Designing a nanobody against a Laroyevirus head-to-tail stopper

This site posed a problem of mixed chemistry. An exposed loop of the Laroyevirus head-to-tail stopper displayed nonpolar side chains, bare backbone groups and an aspartate, next to strands carrying both charged and hydrophobic residues. A binder had to cover the greasy parts while supplying partners for the polar groups it buried.

The target sequence, possibly one domain of the protein, was: MIRVDFDVISSMVGPDIPPQRLPHAPRVGDEIELAASGDVFTVKTVTWMLPETIHDEAWVMVRLI

The starting nanobody was: EVQLVESGGGLVQPGGSLRLSCAASGFDFSEYKMSWVRQAPGKGLEWVSYIIRSGRFTNYADSVKGRFTISRDNSKNTLYLQMNSLRAEDTASYYCARSSYYSPSGIVWGQGTLVTVSS

Modelled complex:
Amino acid sequence: MIRVDFDVISSMVGPDIPPQRLPHAPRVGDEIELAASGDVFTVKTVTWMLPETIHDEAWVMVRLI
Amino acid sequence: EVQLVESGGGLVQPGGSLRLSCAASGFDFSEYKMSWVRQAPGKGLEWVSYIIRSGRFTNYADSVKGRFTISRDNSKNTLYLQMNSLRAEDTASYYCARSSYYSPSGIVWGQGTLVTVSS
């Protein structure tokens, strides 16, 4: 599992998505649907974030539109 | 009780600066995207800026880009908006807003603080 954080660009005030643990990082062009609202977002960018120390894990920032 | 309280508004001359604050209480401030939204007299709401929960990413409306800076201090549960090079068209009530997760229900709004830019 990998930690994925989201920047939901098109949802400026809300709704937002909390950090997720996913089996794989999303890819550019993937769609993410929110069941509660029916909103669908498209992955614009995927940025791998390397940790500042060897004791922390890498994580992914996903920007959605 | 979830609460957002804005402060720092007032009267300022064109070209001036103001710093707005939004004090958050009753929730884990560090877990939420925060936004500034403004409403000019007789107008609808205009989104101004947001900052993601970590503070690493921000976004701005084109009308304020390069003049306004959003920031947050998660240790103080406070959101900020530094407004520089103010113009008459920036006159508005400024509201901070906490995002909601998964659906738009649960967005929290402050009461607003009035900014007047006038000679």

Residues are numbered sequentially along each chain, without an antibody numbering scheme. All structures and binding changes came from a structure prediction model, and none was measured. Each design was compared with the parent, the best design up to that point, and every substitution was in the binder.

K33L+Y102D was predicted to bind far more weakly than the parent. In the parent, Lys33 of CDR1 hydrogen-bonded to the backbone of target Val8 and Ser11, while Tyr102 of CDR3 lay against target Pro18 and bonded to Asp16, Gln20 and Ser37. Leucine's side chain cannot donate hydrogen bonds, and aspartate replaced a ring with a charge near target Asp16. Either could have mattered, and the model could not place the variant reliably.

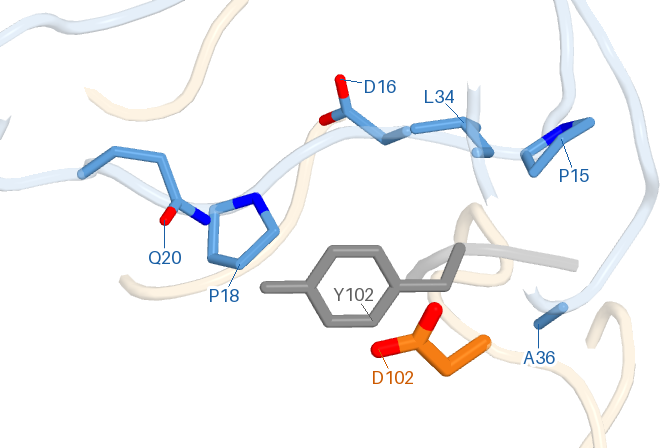
Y102D laid onto the parent's pose near target Asp16, Pro18 and Gln20, with the old side chain gray, the new one orange and target residues blue. Only one of the repeated predictions is pictured each time, with dashes for its possible hydrogen bonds; the description keeps to bonds found in a majority of the models.

Under R53S+S103M, the predicted interaction was strongly disfavoured. Arg53 of CDR2 had formed a salt bridge with target Asp5 and touched Pro19, although it sat near the like charge of Arg3. Ser103 of CDR3 had only grazed the target. The binding geometry became uncertain, and the loss of charge could not be separated from the added bulk.

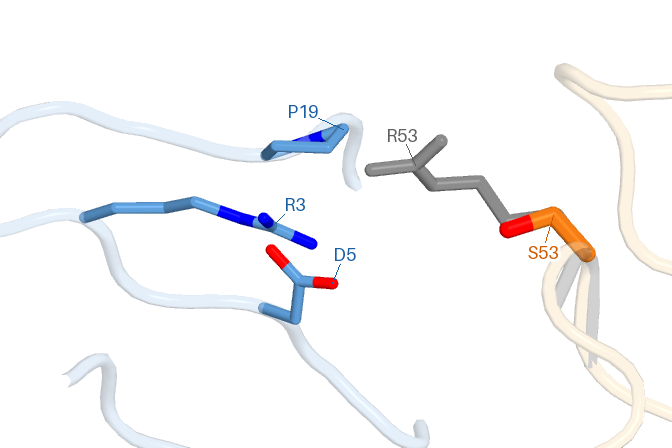
R53S laid onto the parent's pose near target Arg3, Asp5 and Pro19.

With S99G in place, the binder greatly underperformed the parent in the prediction. Ser99 of CDR3 had brushed target Val13, Gly14 and Asp16. Glycine brushed only Val13, and binder Lys33 lost its contact with target Met12. Such small changes hardly explained the drop, though glycine may have loosened CDR3.

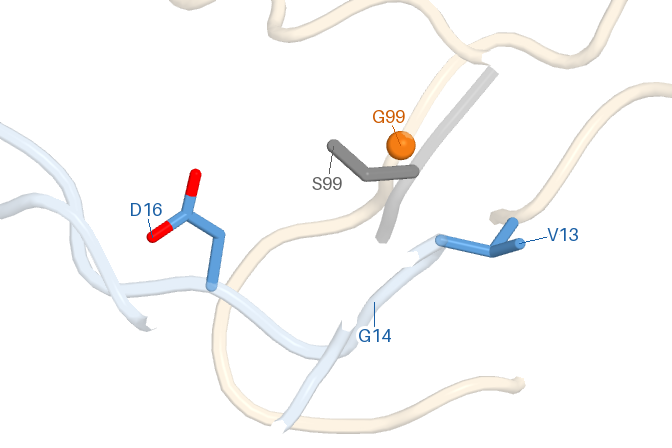
S99G beside target Val13, Gly14 and Asp16.

Given S100I+Y101L, the design was expected to fall far short of the parent. Ser100 had paired backbone to backbone with target Asp16, and Tyr101 had covered Asp16, Ile17 and Pro18. No dependable pose emerged. A branched side chain may have disturbed the pairing, or leucine may have been a poor stand-in for the flat ring.

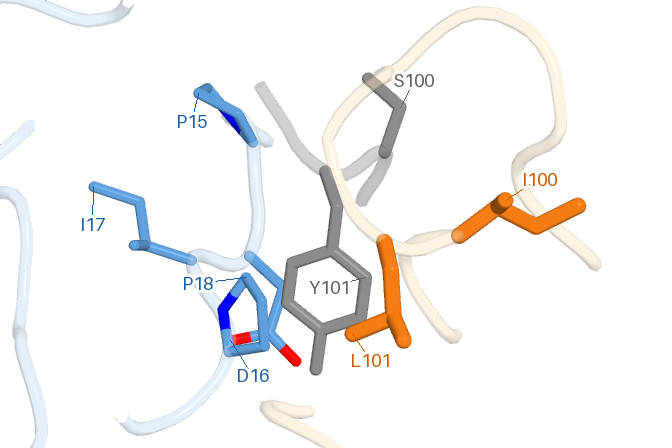
S100I+Y101L beside target Pro15, Asp16, Ile17 and Pro18.

For S100N, the computed verdict was strongly destabilizing for binding. Asn100 kept the backbone bond to target Asp16, and only the contact between binder Lys33 and target Met12 disappeared. The contacts left the size of this penalty unexplained.

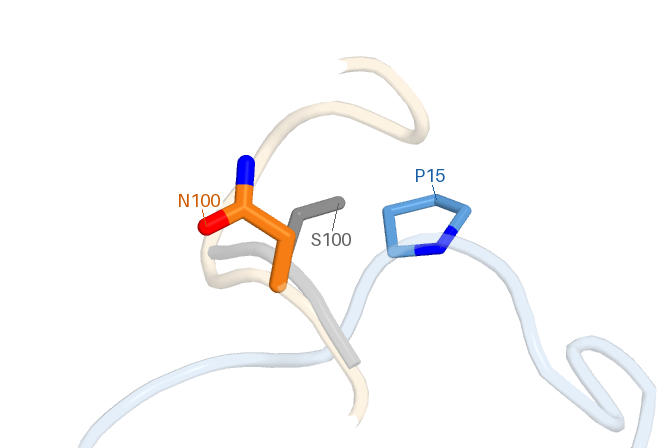
S100N beside target Pro15.

With Y50L, the binder was expected to bind much less tightly. Tyr50 of CDR2 had hydrogen-bonded to target Asp7 and rested against Asp7, Ile9 and Met12. Tyrosine suits such a boundary, offering a hydroxyl to the acid and a ring to the hydrophobic residues. Leucine offered only a nonpolar surface, and its complex could not be modelled with confidence.

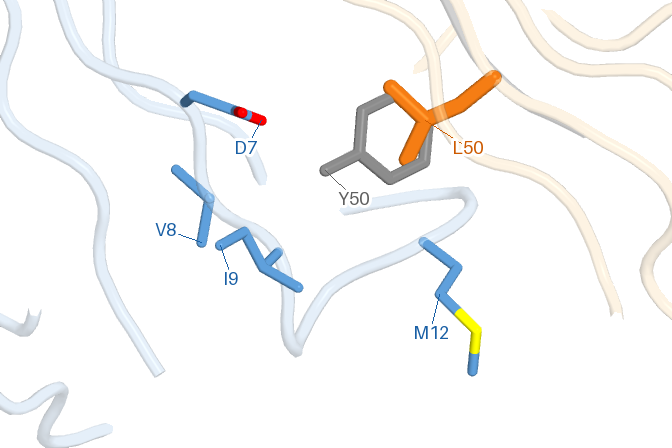
Y50L laid onto the parent's pose near target Asp7, Val8, Ile9 and Met12.

A97S+Y102V, set against the parent, was predicted to be far weaker. Ala97, at the base of CDR3, had scarcely reached target Val13, so the removal of the well-connected Tyr102 ring was the likelier cause. That remained an inference, since the substitutions came together and gave no trustworthy pose.

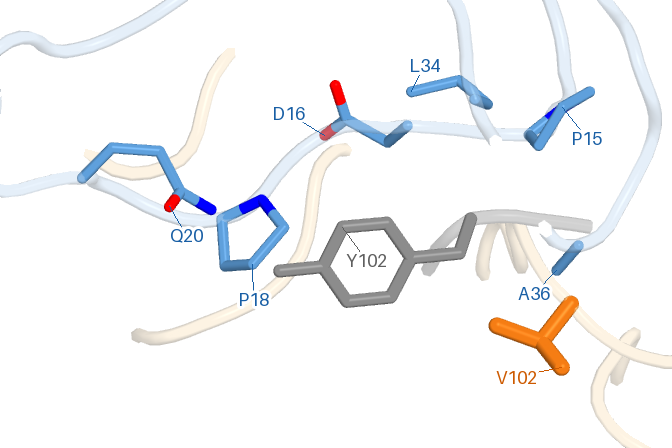
Y102V laid onto the parent's pose near target Pro15, Asp16, Pro18 and Gln20.

Under D28T+K33R, modelled binding was heavily disfavoured. Position 28 of CDR1 had no lasting target contact in either form. Arg33 gave up lysine's bonds to target Val8 and Ser11 and bonded to Val13 and Asp16 instead. Binder Trp47, Tyr50 and Asn59 gained contacts, but Ser35 lost its bond to target Met12 and Ser100 its pairing with Asp16. Keeping the positive charge had not preserved the hydrogen-bond network.

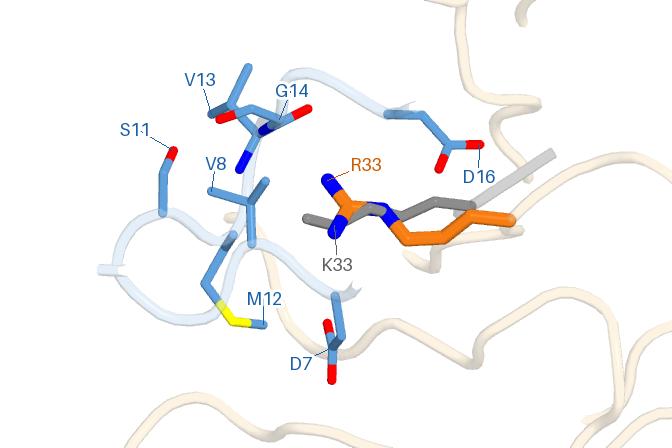
K33R beside target Val8, Ser11, Met12, Val13 and Asp16.

With S54D+S99G in place, the binder was predicted to underperform the parent badly, and its placement was unreliable. Ser54 of CDR2 had made no persistent contact. Because S99G had been costly alone, this design said little about the aspartate.

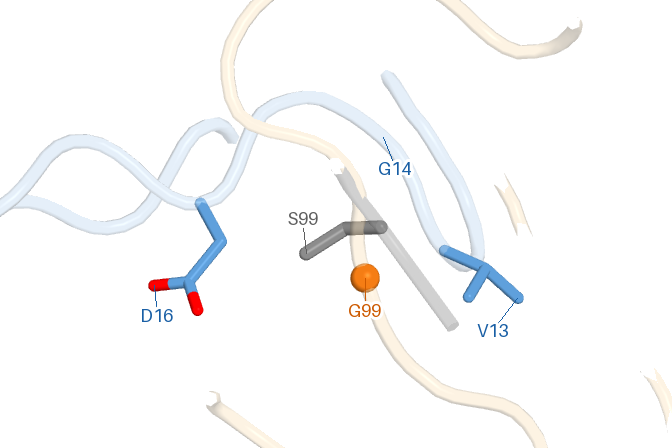
S99G beside target Val13, Gly14 and Asp16.

Given Y50V, the design was expected to fall well short of the parent. Valine, like leucine, lacked the ring and the hydroxyl that had met target Asp7, and again no convincing pose resulted. Hydrophobicity alone appeared insufficient here.

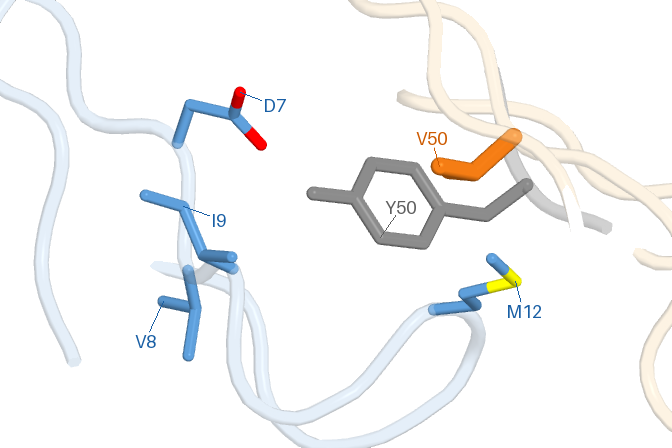
Y50V beside target Asp7, Val8, Ile9 and Met12.

For S99P+S103T, the predicted verdict was severely destabilizing for binding. Both serines had touched the target only lightly, Ser103 at Pro15, Ala36 and Ser37. Proline restricts the backbone and might have distorted CDR3, but with the geometry unresolved, neither substitution could be singled out.

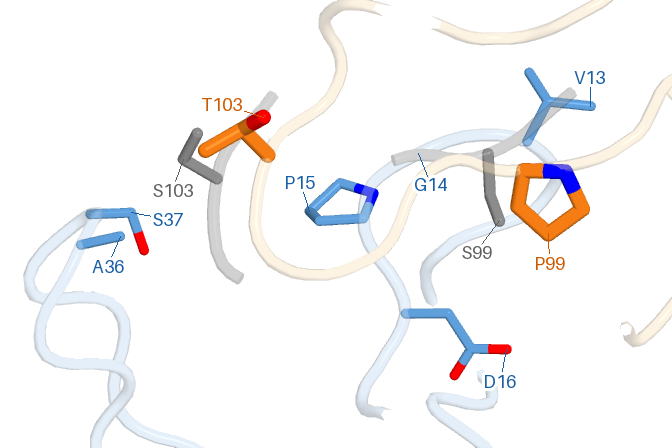
S99P+S103T beside target Val13 through Asp16, Ala36 and Ser37.

With I107A, the binder was expected to bind less tightly. Ile107 of CDR3 had leaned on target Val13 and Gly14, whereas alanine just skimmed Val13. Binder residues 97, 99 and 100 picked up contacts with Val13, and Lys33 lost target Met12. The rearrangement apparently did not replace the missing hydrophobic cover.

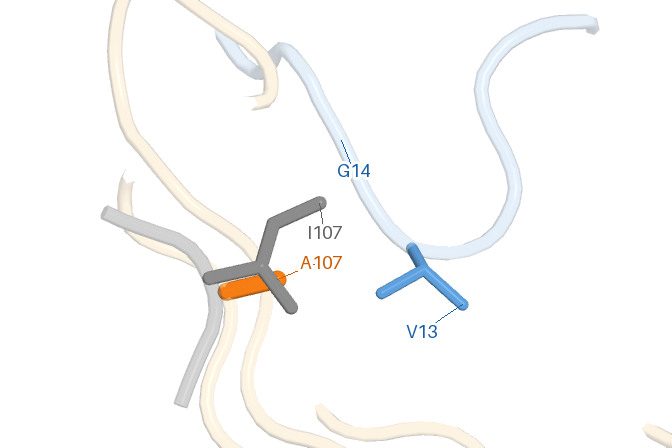
I107A beside target Val13 and Gly14.

I52N+S99A was computed to be much weaker than the parent. Ile52 of CDR2 had rested against target Asp7. Asparagine made that position polar, while alanine removed the hydroxyl at 99. The model found no credible arrangement to show which mattered.

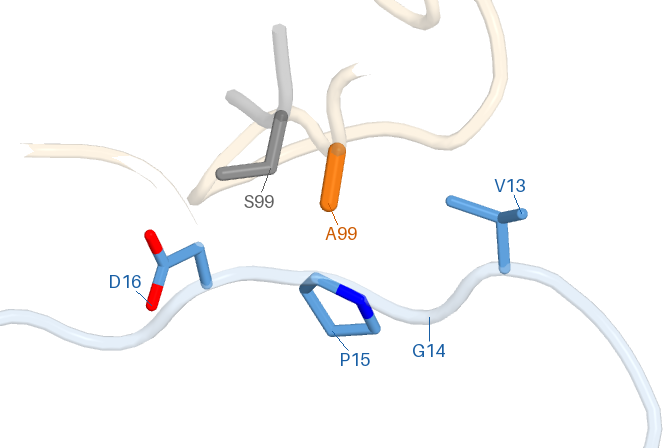
S99A beside target Val13, Gly14, Pro15 and Asp16.

Under K33R+I52R, the predicted interaction was sharply disfavoured. Arginine might seem a natural partner for target Asp7, but a salt bridge needs room and suitable geometry. The bulky groups may have crowded the space that Lys33 and Ile52 had filled, though the pose was too uncertain to tell.

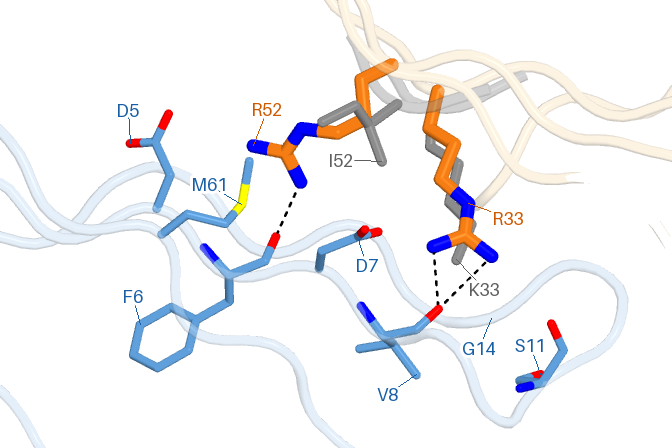
K33R+I52R beside target Asp5, Asp7, Val8, Ser11 and Met61.

With Y102K in place, the binder fell far behind the parent in the prediction and had no secure pose. Lysine offered a charge opposite to nearby target Asp16, but no ring to lay against Pro18. Acidic, aliphatic and basic replacements had now all accompanied large losses, this one in isolation, suggesting that tyrosine's shape mattered.

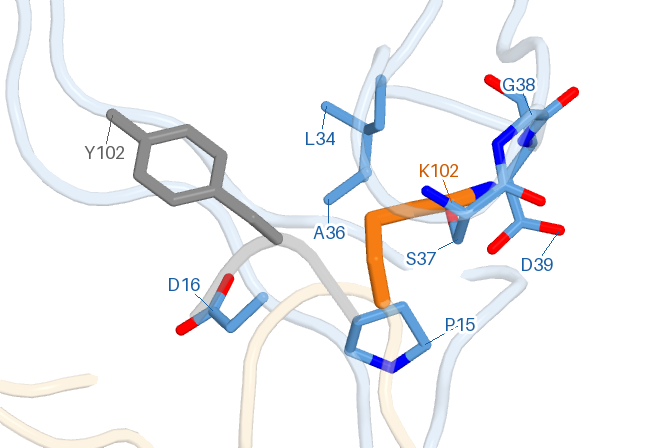
Y102K laid onto the parent's pose near target Pro15, Asp16, Ser37 and Asp39.

Given I52L+S103T, the design was expected to surpass the parent. Leu52 retained the contact with target Asp7, and Thr103, with its extra methyl group, settled against Ala36, which serine had only grazed. Binder Phe57 also gained contacts with target Met49 and Trp59. Closer nonpolar packing was a plausible reason, though neither substitution had been tested alone. Both were carried forward in the new parent.

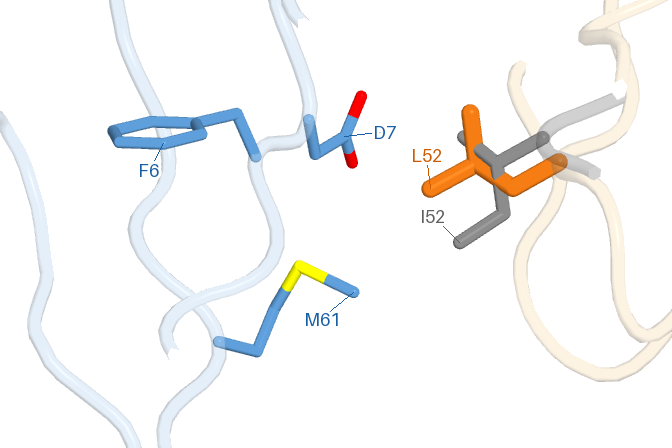
I52L beside target Phe6, Asp7 and Met61.

For S99I+P104I, the computed verdict was stabilizing for binding. Ile99 packed against target Pro15, beyond serine's glancing contacts. Ile104 covered target Val13, Gly14 and Pro15, where proline had met only Pro15, and framework Trp47 reached Val13. Binder Lys33 left target Val8, Ser11 and Met12 and bonded to Gly14 and Asp16, so losing its Met12 contact was not always costly. The isoleucines probably buried more of the greasy loop, and the pair was kept in the next parent.

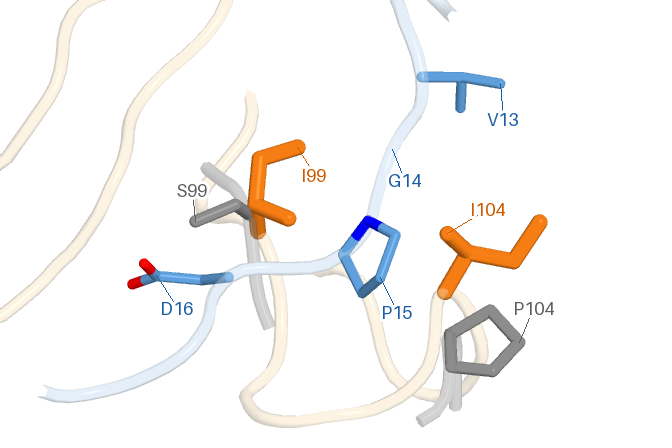
S99I+P104I beside target Val13, Gly14, Pro15 and Asp16.

With G55P, the binder was expected to bind more tightly than that parent. Neither glycine nor proline at this CDR2 position made steady contact with the target, but neighbouring Arg56 gained packing against target Met49. Proline may have stiffened the loop in a useful shape, and it was retained.

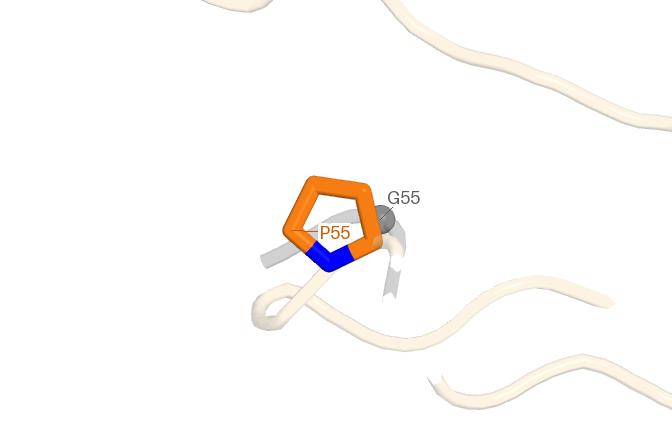
G55P, with no target residue close enough to be drawn.

The best design overall carried I52L+G55P+S99I+S103T+P104I. It had a confidently modelled interface and was predicted to bind far better than the starting nanobody.

Its sequence was: EVQLVESGGGLVQPGGSLRLSCAASGFDFSEYKMSWVRQAPGKGLEWVSYILRSPRFTNYADSVKGRFTISRDNSKNTLYLQMNSLRAEDTASYYCARISYYTISGIVWGQGTLVTVSS

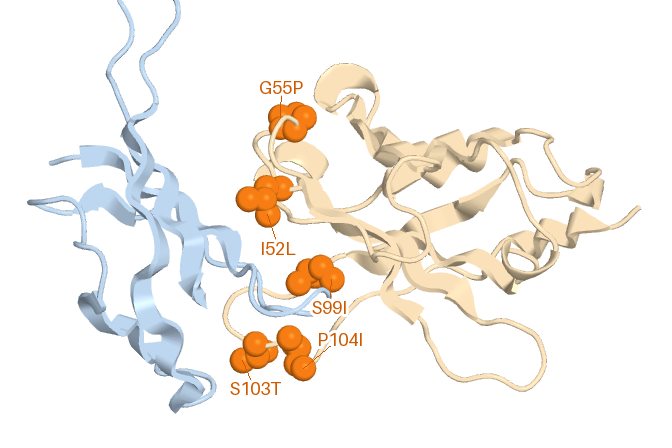
The final complex, with the target pale blue, the binder pale orange and side chains that differ from the start as orange spheres.

The predictions favoured a binder that covered the target loop from Met12 to Pro18 while satisfying its backbone. On the binder, that meant isoleucines at 99 and 104 over target Pro15, Lys33 bonding to target Gly14 and Asp16, and the backbones of Ser100 and Tyr102 pairing with Asp16. The binder's Tyr101 and Tyr102 lay against target Pro18, and its small Thr103 met target Ala36 and Ser37. Along the strands, the predictions favoured binder Tyr50 and an aliphatic residue at 52 against target Asp7, with Phe57 on target Met49, Trp59 and Met61 and proline in the nearby loop at 55.

The clearest things to avoid, each predicted to cost binding on its own, were aliphatic replacements for Tyr50, lysine at 102, glycine at 99, asparagine at 100 and alanine at 107. Replacing Lys33 or Arg53, or putting a polar residue at 52, also accompanied predicted losses, but only alongside other substitutions.